Scientist: The target is YafX, an uncharacterized Escherichia coli protein: MTTQTQHDLAPANQPEFELTVTPVPDEQRIDFWPQYFGAIPQWLLLEPHIFAWMDRFCEGYSGGIWSFYTLSNGGAFMSPEPDNDETWRLFNCLNGNDAQMSAEAAGIAVCLIAYSHHACRTECDAMTAHYYRLREYAMQHPEAHAILRIID

The starting design, our first parent sequence, is a 78-residue minibinder: MRELFDSNNPEAGRKFEEATERLLDAAQKVETLDELLAEIGKYFDVFRERGASREEALFGARQSLYVIAFLERRQAAQ

Structure prediction before any mutation:
């Protein structure tokens, strides 16, 4: 159930709850994609497509370990695990915008793009729901402005 | 991962995407781990035909773990 349905009693006057983000422990990583995305056609392609979007938008990206996260609204995403407090420059060649952001924000941005494209490709409501759940978190993120520039 | 989705070699990327899609389709139909392992073997034939790099092999292994977990979840649900 999304938080949207539970908000009918007072959703307009209540700001979106601050979403809880929970890292997926290492021993549960193999369940991430099947558990949260397994009802979506072609879900096995999501991870490689997200890597491809990061490679395309981030010239300095050279791979690495990504962490998985779940959201209290039922959403889920992954983002690169930073070595230090580095910032990443993304450039969306499709809209001409660039932005500096943390590794987490960069992951959110490319996940949103990948989820949107996958939703269009599959016309799957579950994929669309994941897009909007992650977008809800993106709007509350301290780096929302940077994320919005890249996904615009 | 860059090698699999390099715009300078789009045929390789399509080949891996098609193979990944076939693996997922098979994982939805098979009833046993032995059957799934046979399908994973076919999936790895794509890597062997190409002469896979270490990163490509790690990618294939990771995808295989996801479909094994998928089978286990399906069987637990009944």
């Amino acid at each position: 159930m999304t938080t949207q349905t539970q908000h009918d009693l007072a959703p307009a006057n209540q700001p979106e709850f601050e979403l809880t983000v929970t890292p997926v422990p290492d021993e549960q990583r193999i369940d991430f994609w099947p558990q949260y995305f397994g009802a979506i056609p072609q879900w096995l392609l999501l991870e490689p497509h997200i890597f491809a979007w990061m490679d395309r938008f981030c010239e300095g990206y050279s791979g690495g370990i990504w962490s998985f996260y779940t959201l209290s609204n039922g959403g889920a995403f992954m983002s690169p695990e930073p070595d230090n407090d580095e910032t990443w420059r993304l450039f969306n060649c499709l809209n001409g915008n660039d932005a500096q952001m943390s590794a987490e924000a960069a992951g959110i941005a490319v996940c949103l793009i990948a989820y949107s494209h996958h939703a269009c490709r599959t016309e799957c409501d579950a994929m669309t729901a994941h897009y909007y759940r992650l977008r809800e978190y993106a709007m509350q993120h301290p780096e929302a402005h940077a994320i919005l520039r890249i996904i615009d | 991962m860059r090698e699999l989705f390099d715009s300078n070699n789009p045929e390789a990327g399509r080949k891996f995407e098609e193979a990944t899609e076939r693996l997922l389709d098979a994982a939805q139909k098979v009833e046993t781990l032995d059957e799934l392992l046979a399908e994973i073997g076919k999936y790895f034939d794509v890597f062997r035909e190409r002469g896979a790099s270490r990163e490509e092999a790690l990618f294939g292994a990771r995808q295989s773990l996801y479909v094994i977990a998928f089978l286990e979840r399906r069987q637990a649900a009944q």

Where does it sit?

Colleague: Its helices 1 and 3 cover a mostly helical patch that includes the target's I30, P34, W43, L44, E47 and P48. Its N-terminal loop reaches target F51 and D55. Every structure and binding outcome here comes from computational prediction rather than measurement.

Scientist: Rank the binder swap P10A against the parent sequence: which binds more strongly?

Colleague: Neither; they are predicted to be equivalent. In this pose, neither proline nor alanine at this loop position keeps contact with the target.

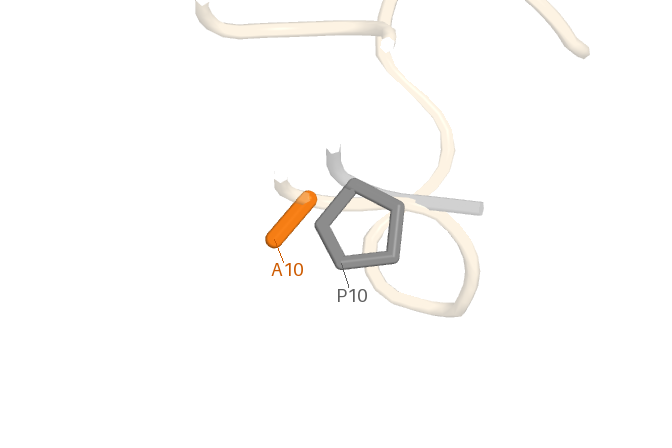
P10A, with the old side chain gray and the new one orange; target residues, blue in close-ups, are too distant to appear. Throughout, dashed lines are the polar contacts of just the one model drawn; only those that persist from model to model count as bonds in the text.

Scientist: Gain, loss or no change from F70M?

Colleague: A large predicted loss. Binder F70, in helix 3, rests against target P34 and W43, and with methionine the binder cannot be placed reliably. A flexible chain may be a poor substitute for that flat ring in this design.

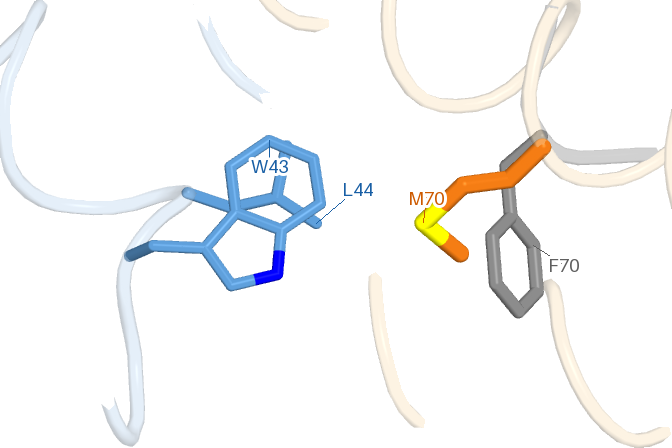
F70M near target W43 and L44, with the old binder overlaid on the new pose.

Scientist: Should I expect D6E, Y43F and F70W to boost binding?

Colleague: No, expect no change. Tryptophan keeps the packing on target P34 and W43 and adds a hydrogen bond to the target's G38 backbone. Binder position 6 only grazes the target, and 43 stays clear. Binder R2 loses some contacts, possibly offsetting the new bond.

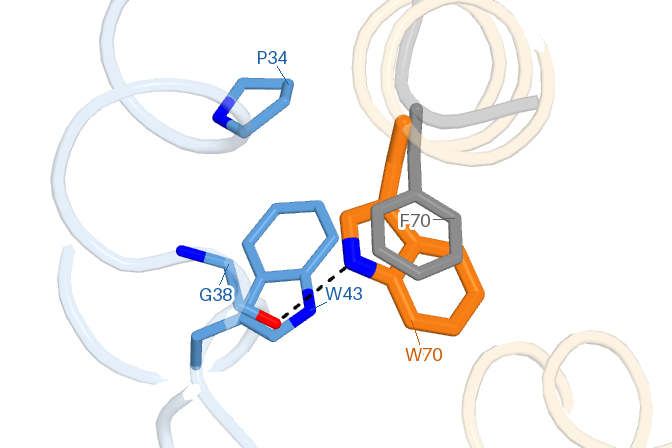
F70W with target P34, G38 and W43.

Scientist: Tell me if F70I compromises binding.

Colleague: Yes, predicted binding is severely compromised, and no dependable pose emerges. Isoleucine is hydrophobic, like methionine, so greasiness alone seems insufficient against target P34 and W43.

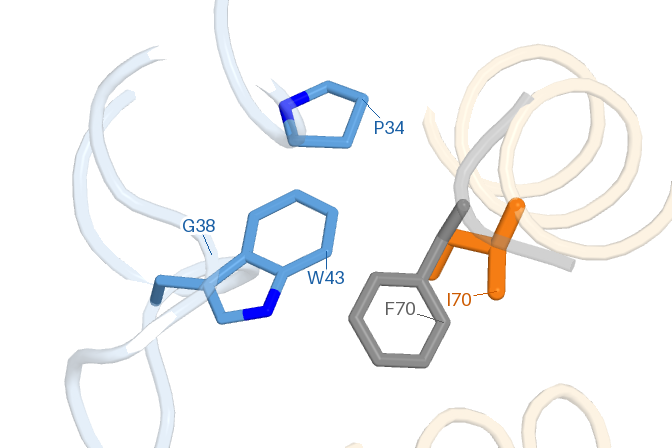
F70I with target P34, G38 and W43.

Scientist: Would the variant with D6E, L24A and A57L bind more weakly than the parent sequence, or more strongly?

Colleague: More strongly, the prediction says, so it becomes the parent sequence. In helix 1, the smaller A24 gives up target W43, which binder V67 now touches, perhaps because there is more room. Binder E6 reaches target A52, while binder L57 makes no lasting contact. No single swap can take the credit.

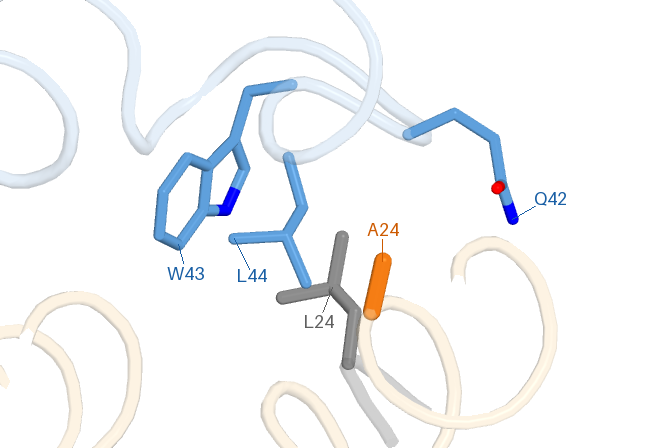
L24A with target Q42, W43 and L44.

Scientist: Rank F70W against this parent sequence.

Colleague: The variant is predicted to be stronger and is carried forward. Tryptophan covers target P34, G38 and W43 as phenylalanine does, and its ring NH can donate the new hydrogen bond to the G38 backbone. The pose also shifts, moving binder R2 from target D55 to D26. This swap brings no gain in the earlier combination, so its value probably depends on the surrounding sequence.

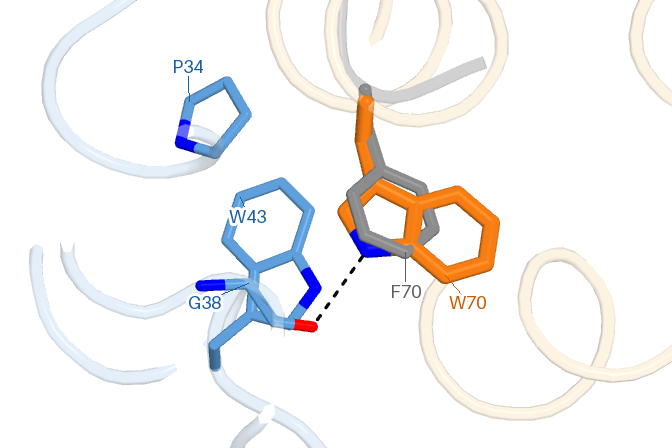
F70W beside target P34, G38 and W43.

Scientist: Gain, loss or no change from P10W, Q28A, Y66V and V67M?

Colleague: No predicted change. In helix 3, valine loses tyrosine's contacts with target W33 and E47, including a hydrogen bond, while methionine still covers target W43 and L44. Binder W10 spreads onto target S62 and G63 and hydrogen-bonds to D55, which may compensate. Binder position 28 loses only glancing contacts.

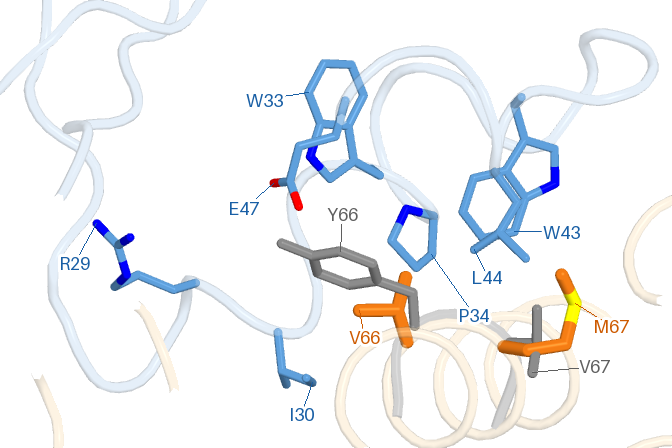
Y66V and V67M with target I30, W33, P34, W43, L44 and E47.

Scientist: Should I expect F5Q, N8S and E17Q to boost binding?

Colleague: No, expect about the same. In the binder's loop, Q5 trades packing on target I30, I65 and F68 for a hydrogen bond to R29, and S8 adds hydrogen bonds to target Y61. Binder Q17 loses the bond to target H49. These changes may cancel out.

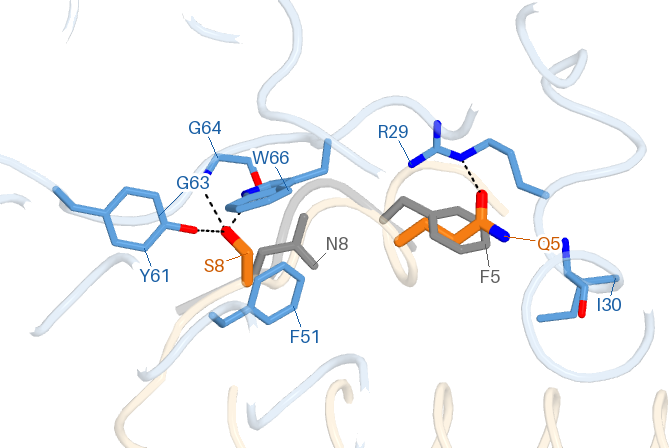
N8S and F5Q with target R29, I30, F51, Y61 and G64.

Scientist: Tell me if G13I, L65V, V67I and W70A compromise binding.

Colleague: Yes, slightly, in the prediction. Alanine still touches target P34 and W43 but cannot bond to G38, a plausible cost. Binder I13 adds packing on target P48 and F51, and binder positions 65 and 67 keep their partners. The hydrogen bond to target H49 also goes, so the cause is uncertain.

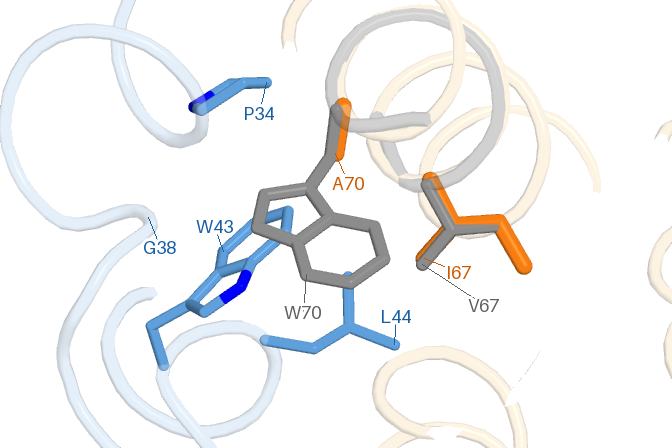
W70A and V67I with target P34, G38, W43 and L44.

Scientist: Would F5M, Q63M and W70Q make binding weaker or stronger?

Colleague: Slightly weaker, as modelled. Binder M5 moves toward target F51 and W66, and binder M63 adds target P48. Glutamine keeps the hydrogen bond to target G38 but no longer packs against it, hinting that tryptophan's broad surface matters too, though that swap isn't isolated.

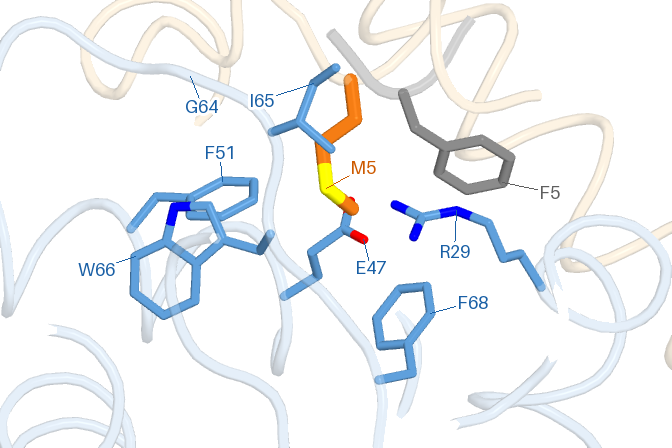
F5M with target R29, F51, I65, W66 and F68.

Scientist: Rank R2D, F5W, Q28E and Y43F together against the parent sequence.

Colleague: They look equivalent in the prediction. Aspartate forfeits arginine's salt bridges to target D26 and E81, so those seem dispensable here. Binder W5 stays against target R29, I30 and I65, binder E28 hydrogen-bonds to the target's Q42 backbone, and binder F43 remains off the interface.

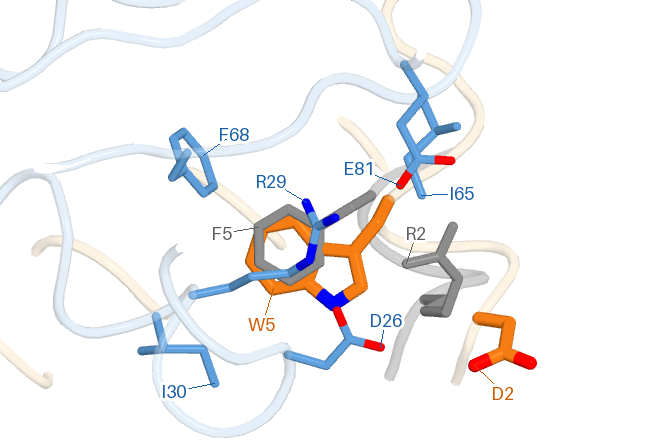
F5W and R2D with target D26, R29, I30, I65, F68 and E81.

Scientist: Gain, loss or no change from N8A, P10S, R14E and A24V?

Colleague: No change is predicted. Target D55 loses its salt bridge with binder R14 but gains a hydrogen bond from binder S10. Binder A8 only brushes the surface, while V24 adds target Q42 and W43. It looks like an even trade.

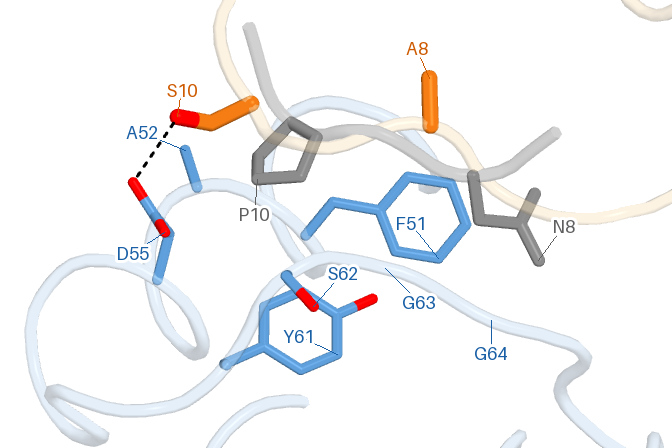
P10S and N8A with target F51, A52, D55, Y61 and G64.

Scientist: Should I expect N8A, T20I, E21K and A69V to boost binding?

Colleague: No, expect a slight decline. Lysine drops glutamate's hydrogen bond to target Q42, but so does an earlier variant that holds level. Binder I20 keeps its partners, A8 makes backbone hydrogen bonds, and V69 packs more fully against target I30, D31 and P34. The contacts don't explain the decline.

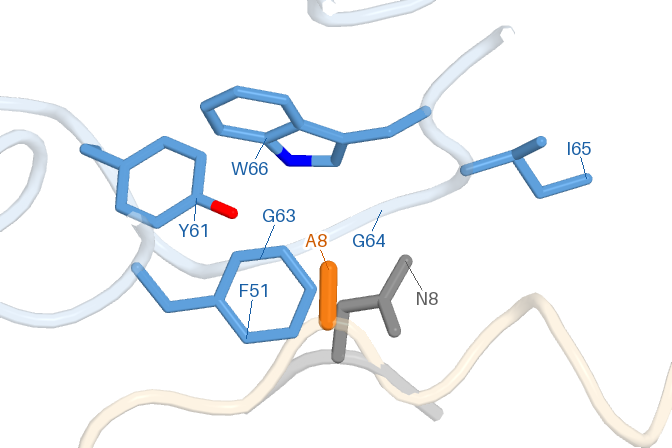
N8A with target F51, Y61, G63, G64 and W66.

Scientist: Tell me if P10A, E18P, Q28P and Q63M compromise binding.

Colleague: They don't; predicted binding strengthens slightly, and this becomes the parent sequence. In helix 3, methionine spans target L44 and P48, a nonpolar pair, where glutamine reaches only L44. Binder A10 lets go of target Y61, while binder residues 6 to 8 gain backbone hydrogen bonds to target G64 and Y61, perhaps because the loop is freer. Neither new proline holds a target contact, and the credit belongs to the set.

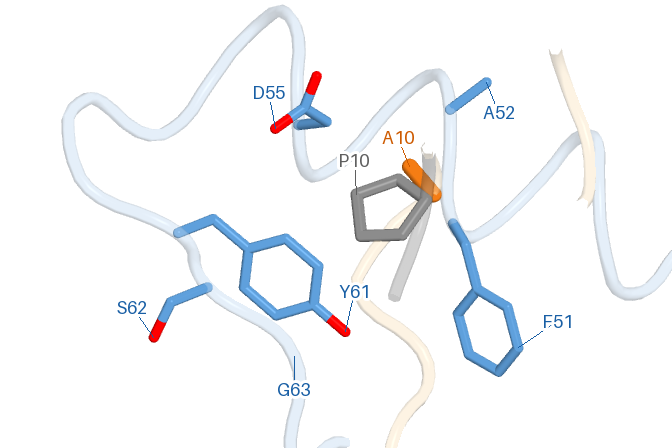
P10A with target F51, D55 and Y61.

Scientist: Would R2H, F5Y and D25S make binding weaker or stronger?

Colleague: Much weaker, by prediction, with no trustworthy pose. In the parent sequence, R2 pairs with target D26 and E81, F5 nestles among target R29, I30, I65 and F68, and D25 hydrogen-bonds to target Q42. Other swaps at binder positions 2 and 5 are tolerated, so the culprit is unclear.

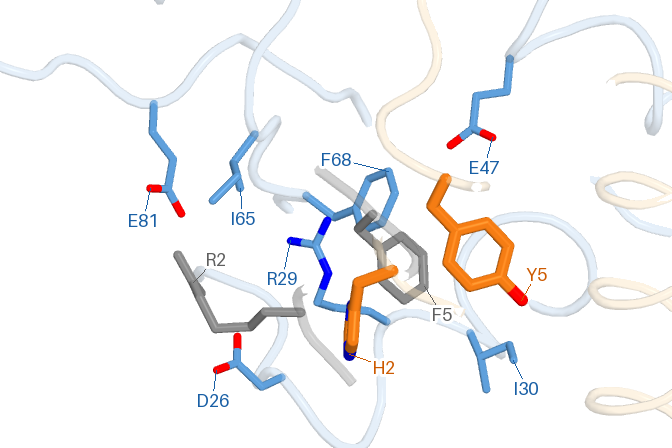
F5Y and R2H with target D26, R29, I30, I65, F68 and E81.

Scientist: Rank N9L, L23I and R73T together against the parent sequence.

Colleague: The parent sequence is predicted to bind far more strongly. Its L23 leans on target L44, its R73 lies along target P34 and Q35, and its N9 hardly touches. Branching near the backbone may suit those two helical positions poorly, but the variant's placement is too uncertain to tell.

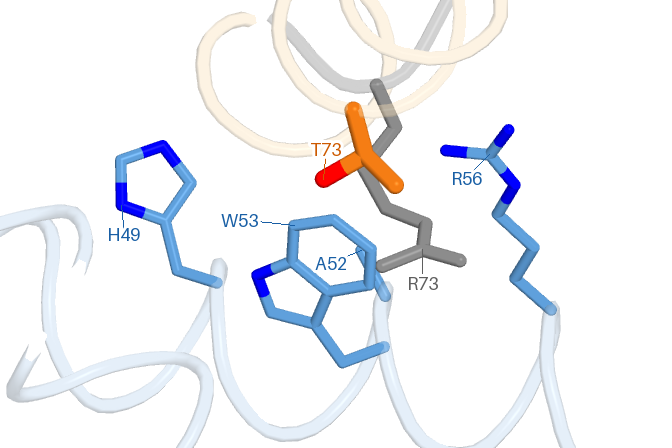
R73T near target H49, A52, W53 and R56, with the old binder overlaid on the new pose.

Scientist: Gain, loss or no change from D25Q, R62H and W70F?

Colleague: A predicted loss. Histidine offers target E47 a hydrogen bond in place of arginine's salt bridge and packing. Phenylalanine has no donor for target G38, and glutamine loses the bond to target Q42. Any of these could contribute.

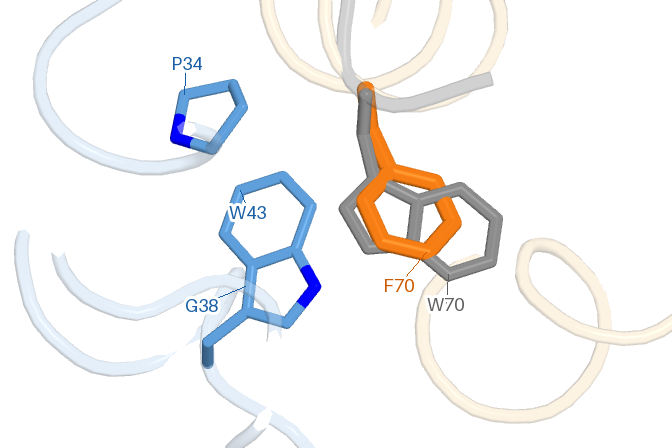
W70F with target P34, G38 and W43.

Scientist: Should I expect E6D, A10P and M63Q to boost binding?

Colleague: No, expect no change. Proline regains target Y61, glutamine gives up target P48, and the backbone bond from binder residue 6 moves from target G64 to I65. Two accepted swaps are undone without evident cost, so neither looks essential.

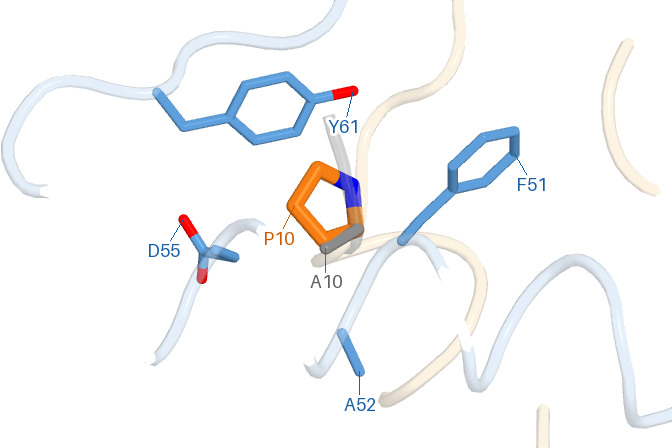
A10P with target F51, A52, D55 and Y61.

Scientist: Which design is best overall?

Colleague: The one carrying D6E, P10A, E18P, L24A, Q28P, A57L, Q63M and F70W, which has a confidently modelled interface and is predicted to bind far better than the start: MRELFESNNAEAGRKFEPATERLADAAPKVETLDELLAEIGKYFDVFRERGASREELLFGARMSLYVIAWLERRQAAQ

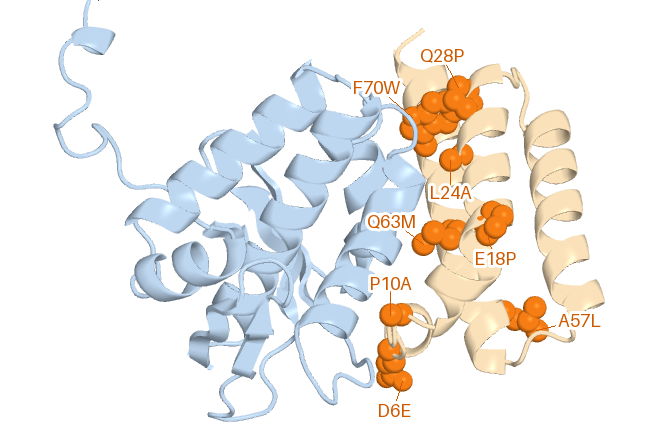
The final complex, with the target pale blue, the binder pale orange and side chains that differ from the start as orange spheres.

Scientist: So what does this target want from a binder?

Colleague: The predictions favor nonpolar cover over target I30, P34, W43, L44 and P48, supplied by binder L23, F59, M63, L65, Y66, V67 and W70. The clearest preference is tryptophan at 70, a broad ring that also hydrogen-bonds to the target's G38 backbone.

Less certainly, because the swaps come in groups, they favor a small side chain at binder position 24, arginine at 62 facing target E47, and aspartate at 25 facing target Q42. The binder's N-terminal loop accepts varied side chains and lays its backbone against target Y61 and G64.

They argue against methionine or isoleucine at binder position 70, at least in the starting design, and against combining R2H, F5Y and D25S, or N9L, L23I and R73T. Added contacts alone do not guarantee better predicted binding.